Designing a nanobody against a MarR-type protein from Lactobacillales

The target was an HTH MarR-type domain-containing protein from Lactobacillales, possibly a single domain of it, and the binder was a nanobody. All structures and binding effects described here were predicted by computer, not measured.

Target sequence: MDDIQLFRILGSISRKATTEMNGLVRDLGLDNNLFLYLLRIAENEGLNQVDLSNLLQIDKTTLSRGLKKLEILGYIEKRTGSENKKYKQLFTTIKGSEVANVVANLERDYVNSSLKELNQADKVKLAKILSNIS

Starting nanobody: QVQLQESGGGLVQAGGSLRLSCAASGSIDSGYLLGWYRQAPGKQRELVAVIYGESTVYADSVKGRFTISRDNAKNTVYLQMDSLRPEDTAVYYCNAINVVNPKLDYWGQGTQVTVSS

Predicted structure:
Amino acid sequence: MDDIQLFRILGSISRKATTEMNGLVRDLGLDNNLFLYLLRIAENEGLNQVDLSNLLQIDKTTLSRGLKKLEILGYIEKRTGSENKKYKQLFTTIKGSEVANVVANLERDYVNSSLKELNQADKVKLAKILSNIS
Amino acid sequence: QVQLQESGGGLVQAGGSLRLSCAASGSIDSGYLLGWYRQAPGKQRELVAVIYGESTVYADSVKGRFTISRDNAKNTVYLQMDSLRPEDTAVYYCNAINVVNPKLDYWGQGTQVTVSS
């Protein structure tokens, strides 16, 4: 296996997981990678859009469209901080938190199944190997 | 291979209750995302409720009135519908999708629920 083929395997694994997850969450309105945005907000409540754009490594315009959809669905809300009124912070609503919990459980079980043939030592070694790739 | 069959639909007065059942021909364990959907005449099918493990999500229009549940020993998914309204009138479908192999996506044939005023 050459290095290009190796790198394509990594990409294929990631795309397959995202494709499957988008299918699972479509009826919750979270396809087109919106589930990723919701999960990151639920994990990091209080981040602003710039922080979230950097965390997800996507452009601000793409993120802004996704956040608008999440607001319309009633999953997130924006709040202005009392000390810094120019930066809006992102939070899940009660509804969004309940939906995020379902989606997080789906993601965990998908990932656990995908990794089921790896023991813990293999997972630790793989994580170290991958950390050396930029 | 899973086959789903709904039952428990019928005609009921507004304010009444019904319990829908969805019997599965194969095991539907904790590895399935289970749901109830409905389709009123001239409208698109819409999500009513989903359950995965112990976590549930409901449509806003039914929250507080409907309860989704599962009995793994009986391979059955339920929808308890209380305080029924005429706008709940629809064909109700159950759905089971395997989380680790989502191509395994099963639908029932539907059961009619009619709520009269």

Residues are numbered sequentially along each chain, not by an antibody scheme. The starting design lay across a largely helical surface. Its CDR2 residues Tyr52, Ser55 and Val57 covered the target from Val99 to Asp109, and Leu33 in CDR1 touched target Leu106. CDR3 reached target Glu20, Leu24, Leu106 and Ser113. In the framework, Tyr37 hydrogen-bonded to target Asp27, while Asp60 and Lys63 formed salt bridges with target Lys95 and Glu98. Each mutant was made from the running best, initially this design, and replacements always refer to the binder.

1. Y52D and V99P replaced a tyrosine that lay against target Asn105, Leu106 and Asp109, hydrogen-bonding to the last, and a valine that touched target Leu106. Predicted affinity fell sharply relative to the running best. No reliable pose emerged. Aspartate may have repelled target Asp109, or proline may have distorted CDR3.

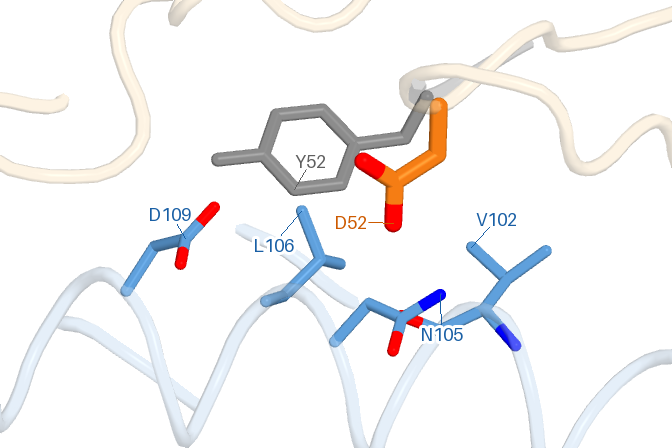
Y52D near target Val102, Asn105, Leu106 and Asp109, with the old side chain in gray, the new one in orange and target residues in blue. The close-ups each come from a single predicted structure, whose polar contacts are dashed; a bond that most other predictions lack is treated as absent in the text.

2. L33G and P102G removed side chains that rested on target Leu106 and on target Glu20 and Leu24, respectively. The pair was predicted to make the binder far inferior to the running best. It could not be placed with confidence. Glycine offers little packing surface and loosens loops, so either replacement could have been responsible.

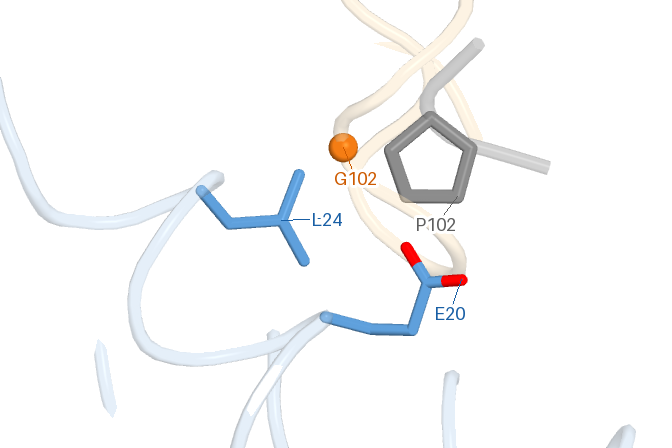
P102G near target Glu20 and Leu24.

3. Y52E and P102F altered the tyrosine over target Asn105, Leu106 and Asp109 and the proline against target Glu20 and Leu24. According to the prediction, the binder became much worse at holding the target. Its position was uncertain. An acid beside target Asp109 was one plausible cause, though the bulky phenylalanine was not tested separately.

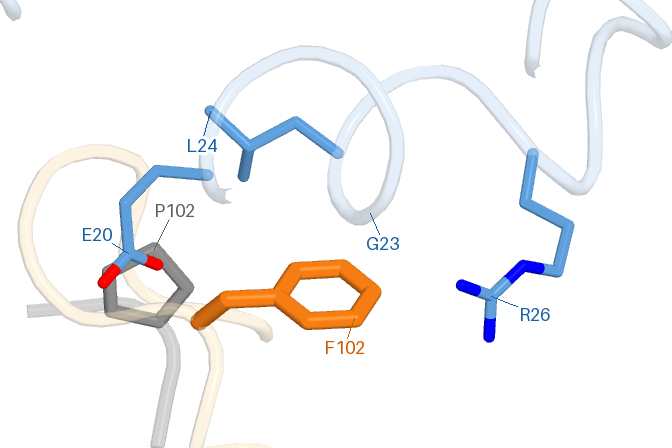
P102F near target Glu20, Gly23, Leu24 and Arg26.

4. Y52N and T56S changed the same tyrosine and a threonine that only grazed target Val102. Computed affinity dropped far below that of the running best, with no dependable pose. Asparagine is neutral and T56S is conservative, which suggested that losing the aromatic ring was costly even without an added charge.

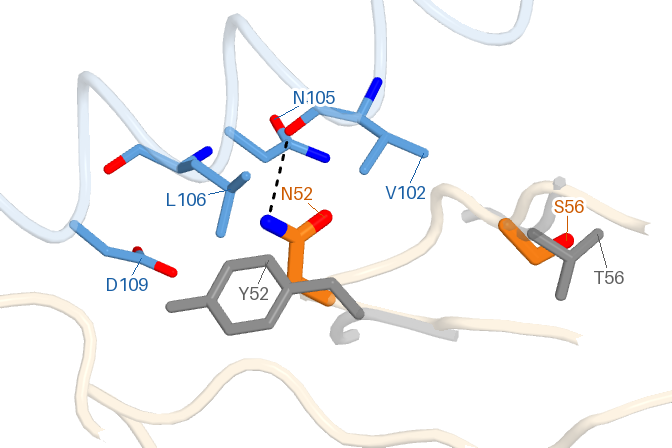
Y52N and T56S near target Val102, Asn105, Leu106 and Asp109.

5. G31K and E54G changed two residues that had no consistent contact with the target. The modelled binder was superior to the running best and took its place. Lys31 lay against target Asp109, binder Ser55 gained contact with target Asn101, and Gly54 stayed uninvolved. The added contacts or the more positive charge near an acidic surface may have helped, but credit could not be divided between the replacements.

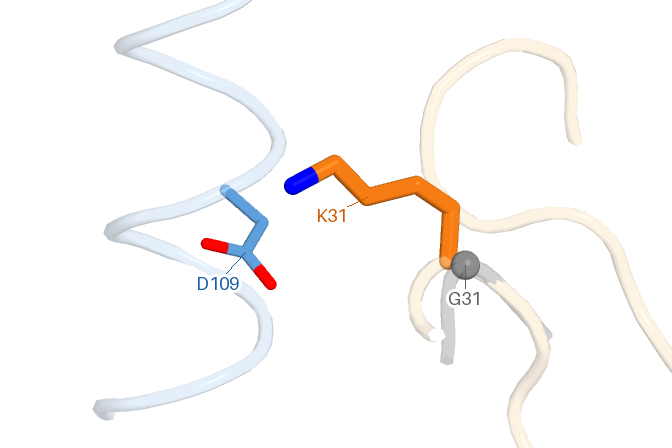
G31K beside target Asp109.

6. V57F enlarged a valine that, in the running best, touched target Leu28, Val99 and Val102. The binder was predicted to hold the target better, and this mutant became the running best. Phe57 gave up target Val102, kept Leu28 and Val99, and reached Tyr75, Lys95 and Glu98. The backbone of binder Gly53 also gained a hydrogen bond to target Asn105. The ring probably filled a hollow, lined partly by the nonpolar stems of charged residues, that valine was too small to occupy.

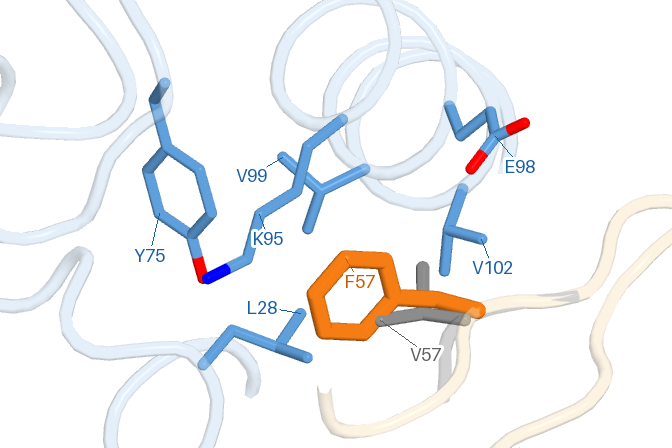
V57F among target Leu28, Tyr75, Lys95, Glu98, Val99 and Val102.

7. K31L and I97R replaced a lysine that by now formed a salt bridge with target Asp109 and an isoleucine resting on target Leu24. Predicted affinity increased, and both replacements entered the running best. Leu31 still touched target Asp109, without the bridge. Arg97 kept contact with target Leu24 and hydrogen-bonded to the backbone of target Gly23. Arginine's nonpolar stem and polar tip plausibly suited this spot, although neither replacement was made alone.

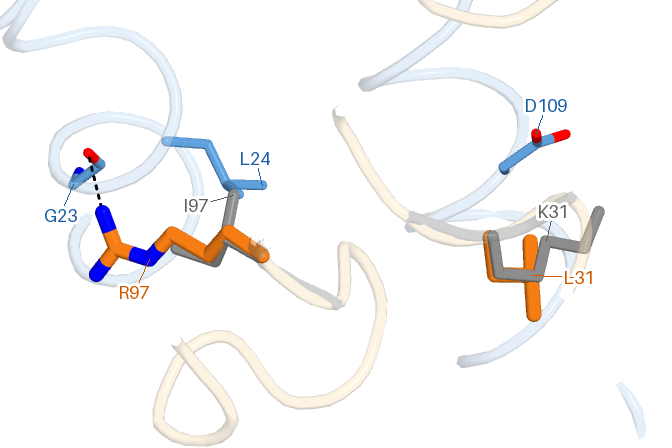
I97R and K31L with target Gly23, Leu24 and Asp109.

8. Y52R and S55T changed a tyrosine that now also bonded to target Asn105 through its backbone, and a serine that bonded to the same residue while touching target Asn101 and Val102. The prediction rated the mutant far inferior to the running best and gave no trustworthy pose. A charge complementary to target Asp109 apparently could not substitute for the ring, though threonine's extra methyl group may also have interfered.

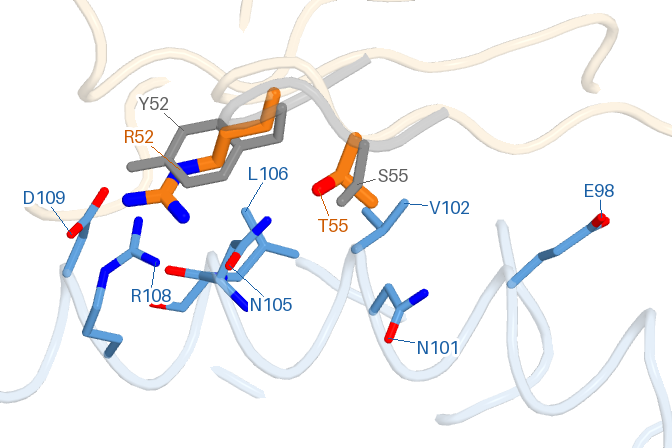
Y52R and S55T near target Asn101, Val102, Asn105, Leu106 and Asp109.

9. R97Y and P102N replaced the arginine at target Gly23 and Leu24 and the proline at target Glu20 and Leu24. The binder was predicted to be much worse at holding the target. Its pose shifted, and neither new residue made lasting contact. Binder Tyr52 and Gly53 lost their backbone bonds to target Asn105, and Phe57 left target Glu98. These CDR3 positions seemed to help orient the whole nanobody.

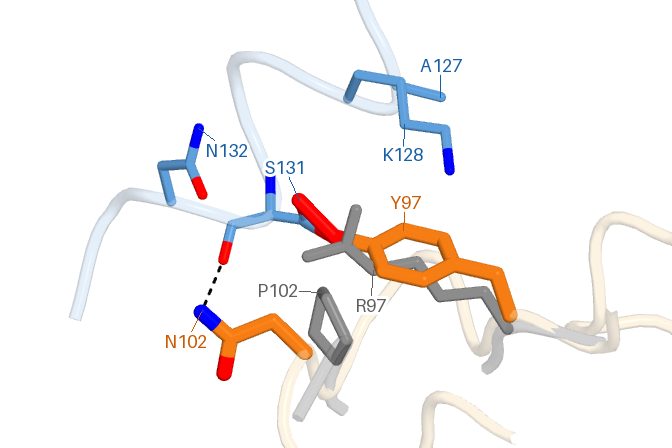
R97Y and P102N, shown with target Ala127, Lys128, Ser131 and Asn132.

10. L31M and Y52E changed the leucine touching target Asp109 and the tyrosine bonded to target Asn105 and Asp109. Modelled affinity decreased steeply against the running best, and no clear binding position was found. Methionine is a mild substitute for leucine, so glutamate was the likelier cause.

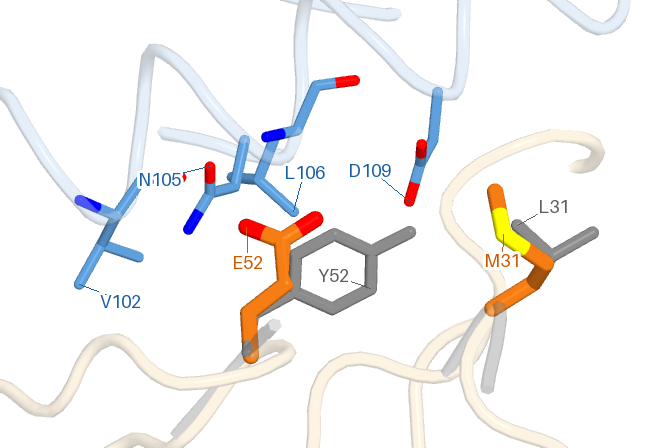
Y52E and L31M near target Val102, Asn105, Leu106 and Asp109.

11. R97Y and P102R again altered the two residues covering target Glu20, Gly23 and Leu24. In predicted binding, the mutant was far inferior to the running best. Tyr97 touched target Leu24 without bonding to Gly23, while Arg102 touched target Gly23 and formed a salt bridge with Glu20. Binder Val99 traded target Leu106 for Asp109, and binder Gly53 lost its bond to target Asn105. The new bridge apparently could not offset the losses.

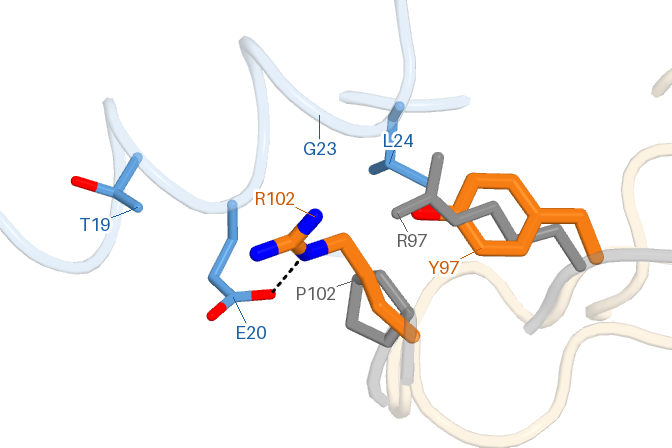
P102R and R97Y with target Thr19, Glu20, Gly23 and Leu24.

12. L33S and G53L replaced the leucine on target Leu106 and the glycine whose backbone bonded to target Asn105. According to the prediction, the binder held the target far less well. No pose was convincing. Serine may have left a hydrophobic patch uncovered, or the new leucine may have crowded CDR2.

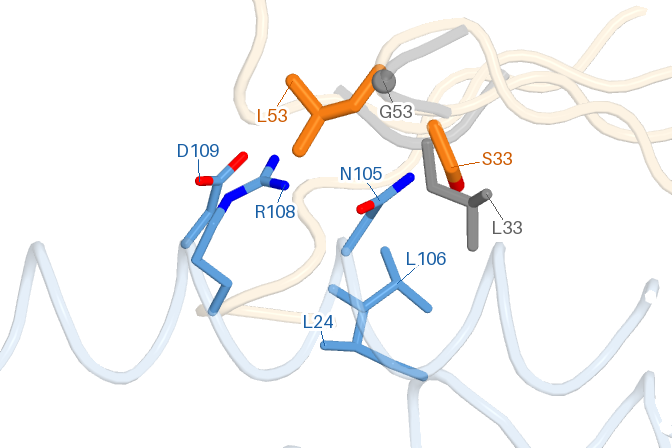
L33S and G53L near target Leu24, Asn105, Leu106, Arg108 and Asp109.

13. R97L alone replaced the arginine that touched target Leu24 and bonded to Gly23. Predicted affinity fell far below that of the running best. The nanobody shifted, Leu97 found no stable contact, and binder Tyr52 lost its backbone bond to target Asn105. Arginine's reach and polar tip probably mattered, although the contacts did not explain why leucine fared so poorly when isoleucine had served earlier.

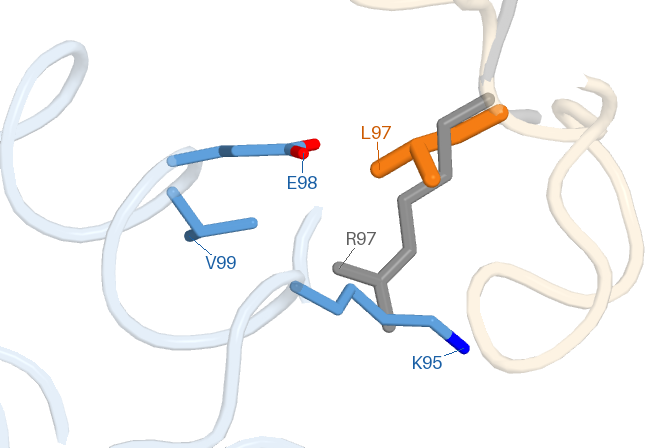
R97L, shown with target Lys95, Glu98 and Val99.

14. L33Y put a ring in place of the leucine touching target Leu106. The modelled mutant was on par with the running best and was not carried forward. Tyr33 contacted both target Leu24 and Leu106. The site seemed to accept a larger side chain with a nonpolar face without rewarding it.

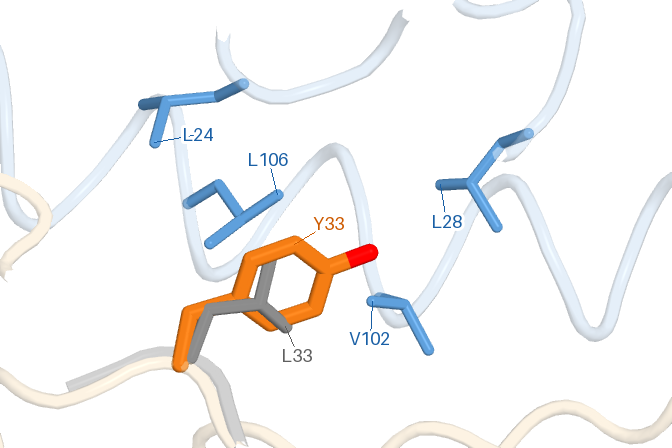
L33Y with target Leu24, Leu28, Val102 and Leu106.

15. Y52E alone replaced the tyrosine spanning target Asn105, Leu106 and Asp109. The binder was predicted to be far worse at holding the target, with no reliable pose. This replacement was thus enough to account for mutants 3 and 10. Since acidic, neutral and basic substitutes had all appeared in poor mutants, loss of tyrosine's ring and hydroxyl was the simplest shared explanation.

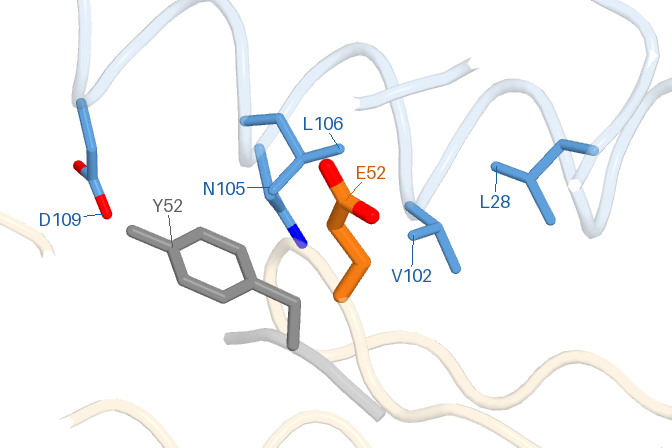
Y52E near target Leu28, Val102, Asn105, Leu106 and Asp109.

16. P102R alone replaced the proline against target Glu20 and Leu24. Predicted affinity was roughly maintained, and the running best stood. Arg102 formed a salt bridge with target Glu20 but left Leu24. Binder Arg97 exchanged its bond to target Gly23 for a bridge with Asp27, binder Val99 reached target Asp109, and binder Tyr52 lost its backbone bond to target Asn105. Gains and losses seemingly cancelled, which pointed to R97Y as the damaging replacement in mutant 11.

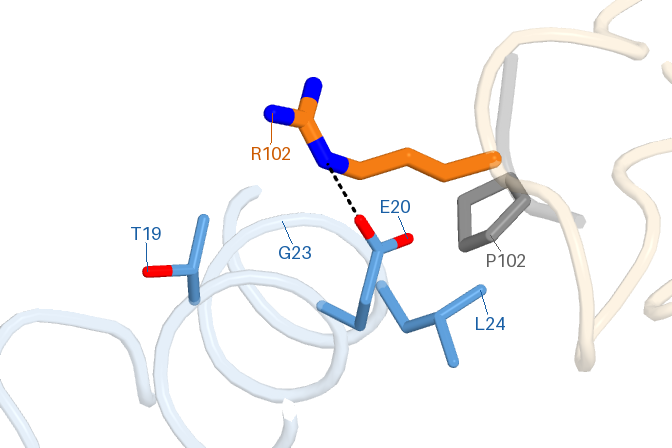
P102R with target Thr19, Glu20, Gly23 and Leu24.

17. G53D added an acid where the glycine backbone had bonded to target Asn105. The prediction put the mutant level with the running best, which was retained. Asp53 formed a salt bridge with target Arg108, but both it and binder Tyr52 lost their backbone bonds to target Asn105. This looked like an even trade.

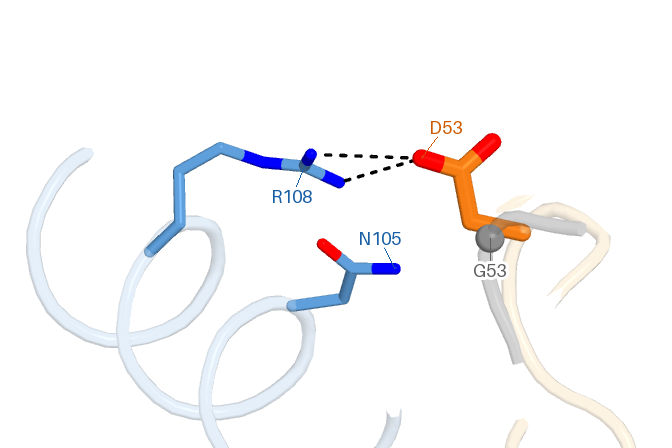
G53D with target Asn105 and Arg108.

18. S55Y and V99W enlarged the serine at target Asn101, Val102 and Asn105 and the valine now touching target Leu106 and Tyr110. The binder was predicted to hold the target less well, so neither was kept. Tyr55 touched the same residues without serine's hydrogen bond, and Trp99 left target Leu106 to span Leu24, Asp109, Tyr110 and Ser113. Binder Arg97 gained a bridge with target Asp27, but binder Leu31 left target Asp109, and the backbone bonds from binder Tyr52 and Gly53 to target Asn105 vanished. The added bulk may have pushed CDR2 out of its close fit.

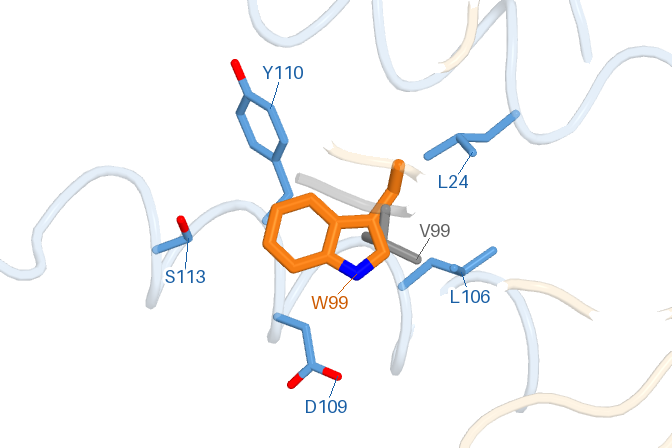
V99W with target Leu24, Leu106, Asp109, Tyr110 and Ser113.

The best design overall was mutant 7, carrying G31L, E54G, V57F and I97R relative to the start. It was predicted to bind far better than the starting design, and its interface was modelled with confidence.

Final nanobody: QVQLQESGGGLVQAGGSLRLSCAASGSIDSLYLLGWYRQAPGKQRELVAVIYGGSTFYADSVKGRFTISRDNAKNTVYLQMDSLRPEDTAVYYCNARNVVNPKLDYWGQGTQVTVSS

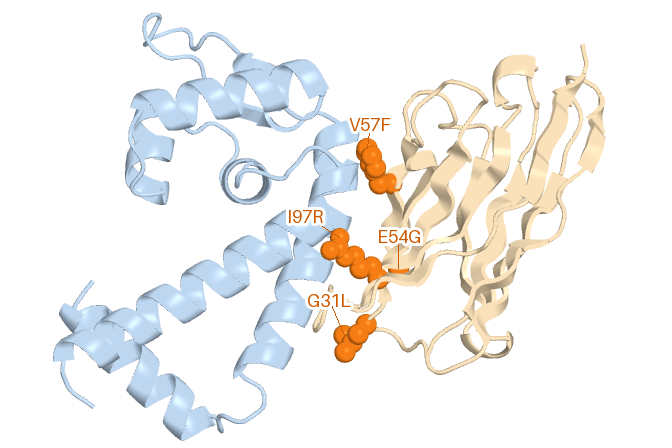
The final complex, with the target in pale blue, the binder in pale orange and side chains that differ from the start as orange spheres.

The predictions favored a binder built around three side chains: Tyr52 across target Asn105, Leu106 and Asp109; Phe57 in the hollow by target Leu28, Tyr75 and Val99; and Arg97, with its long stem and charged tip, by target Gly23, Leu24 and Asp27. Around these, they favored leucine or tyrosine at binder position 33 to cover target Leu106, and compact residues at binder positions 53 and 55 near target Asn105. Binder position 102 accepted proline or arginine opposite target Glu20. The framework contacts with target Asp27, Lys95 and Glu98 remained in the final design but were never tested by replacement.

The predictions argued against replacing binder Tyr52 or putting leucine or tyrosine at binder position 97. On weaker evidence from paired replacements, they also disfavored shrinking binder position 33 or enlarging 55 and 99 together. New salt bridges brought no predicted gain when they cost existing hydrogen bonds.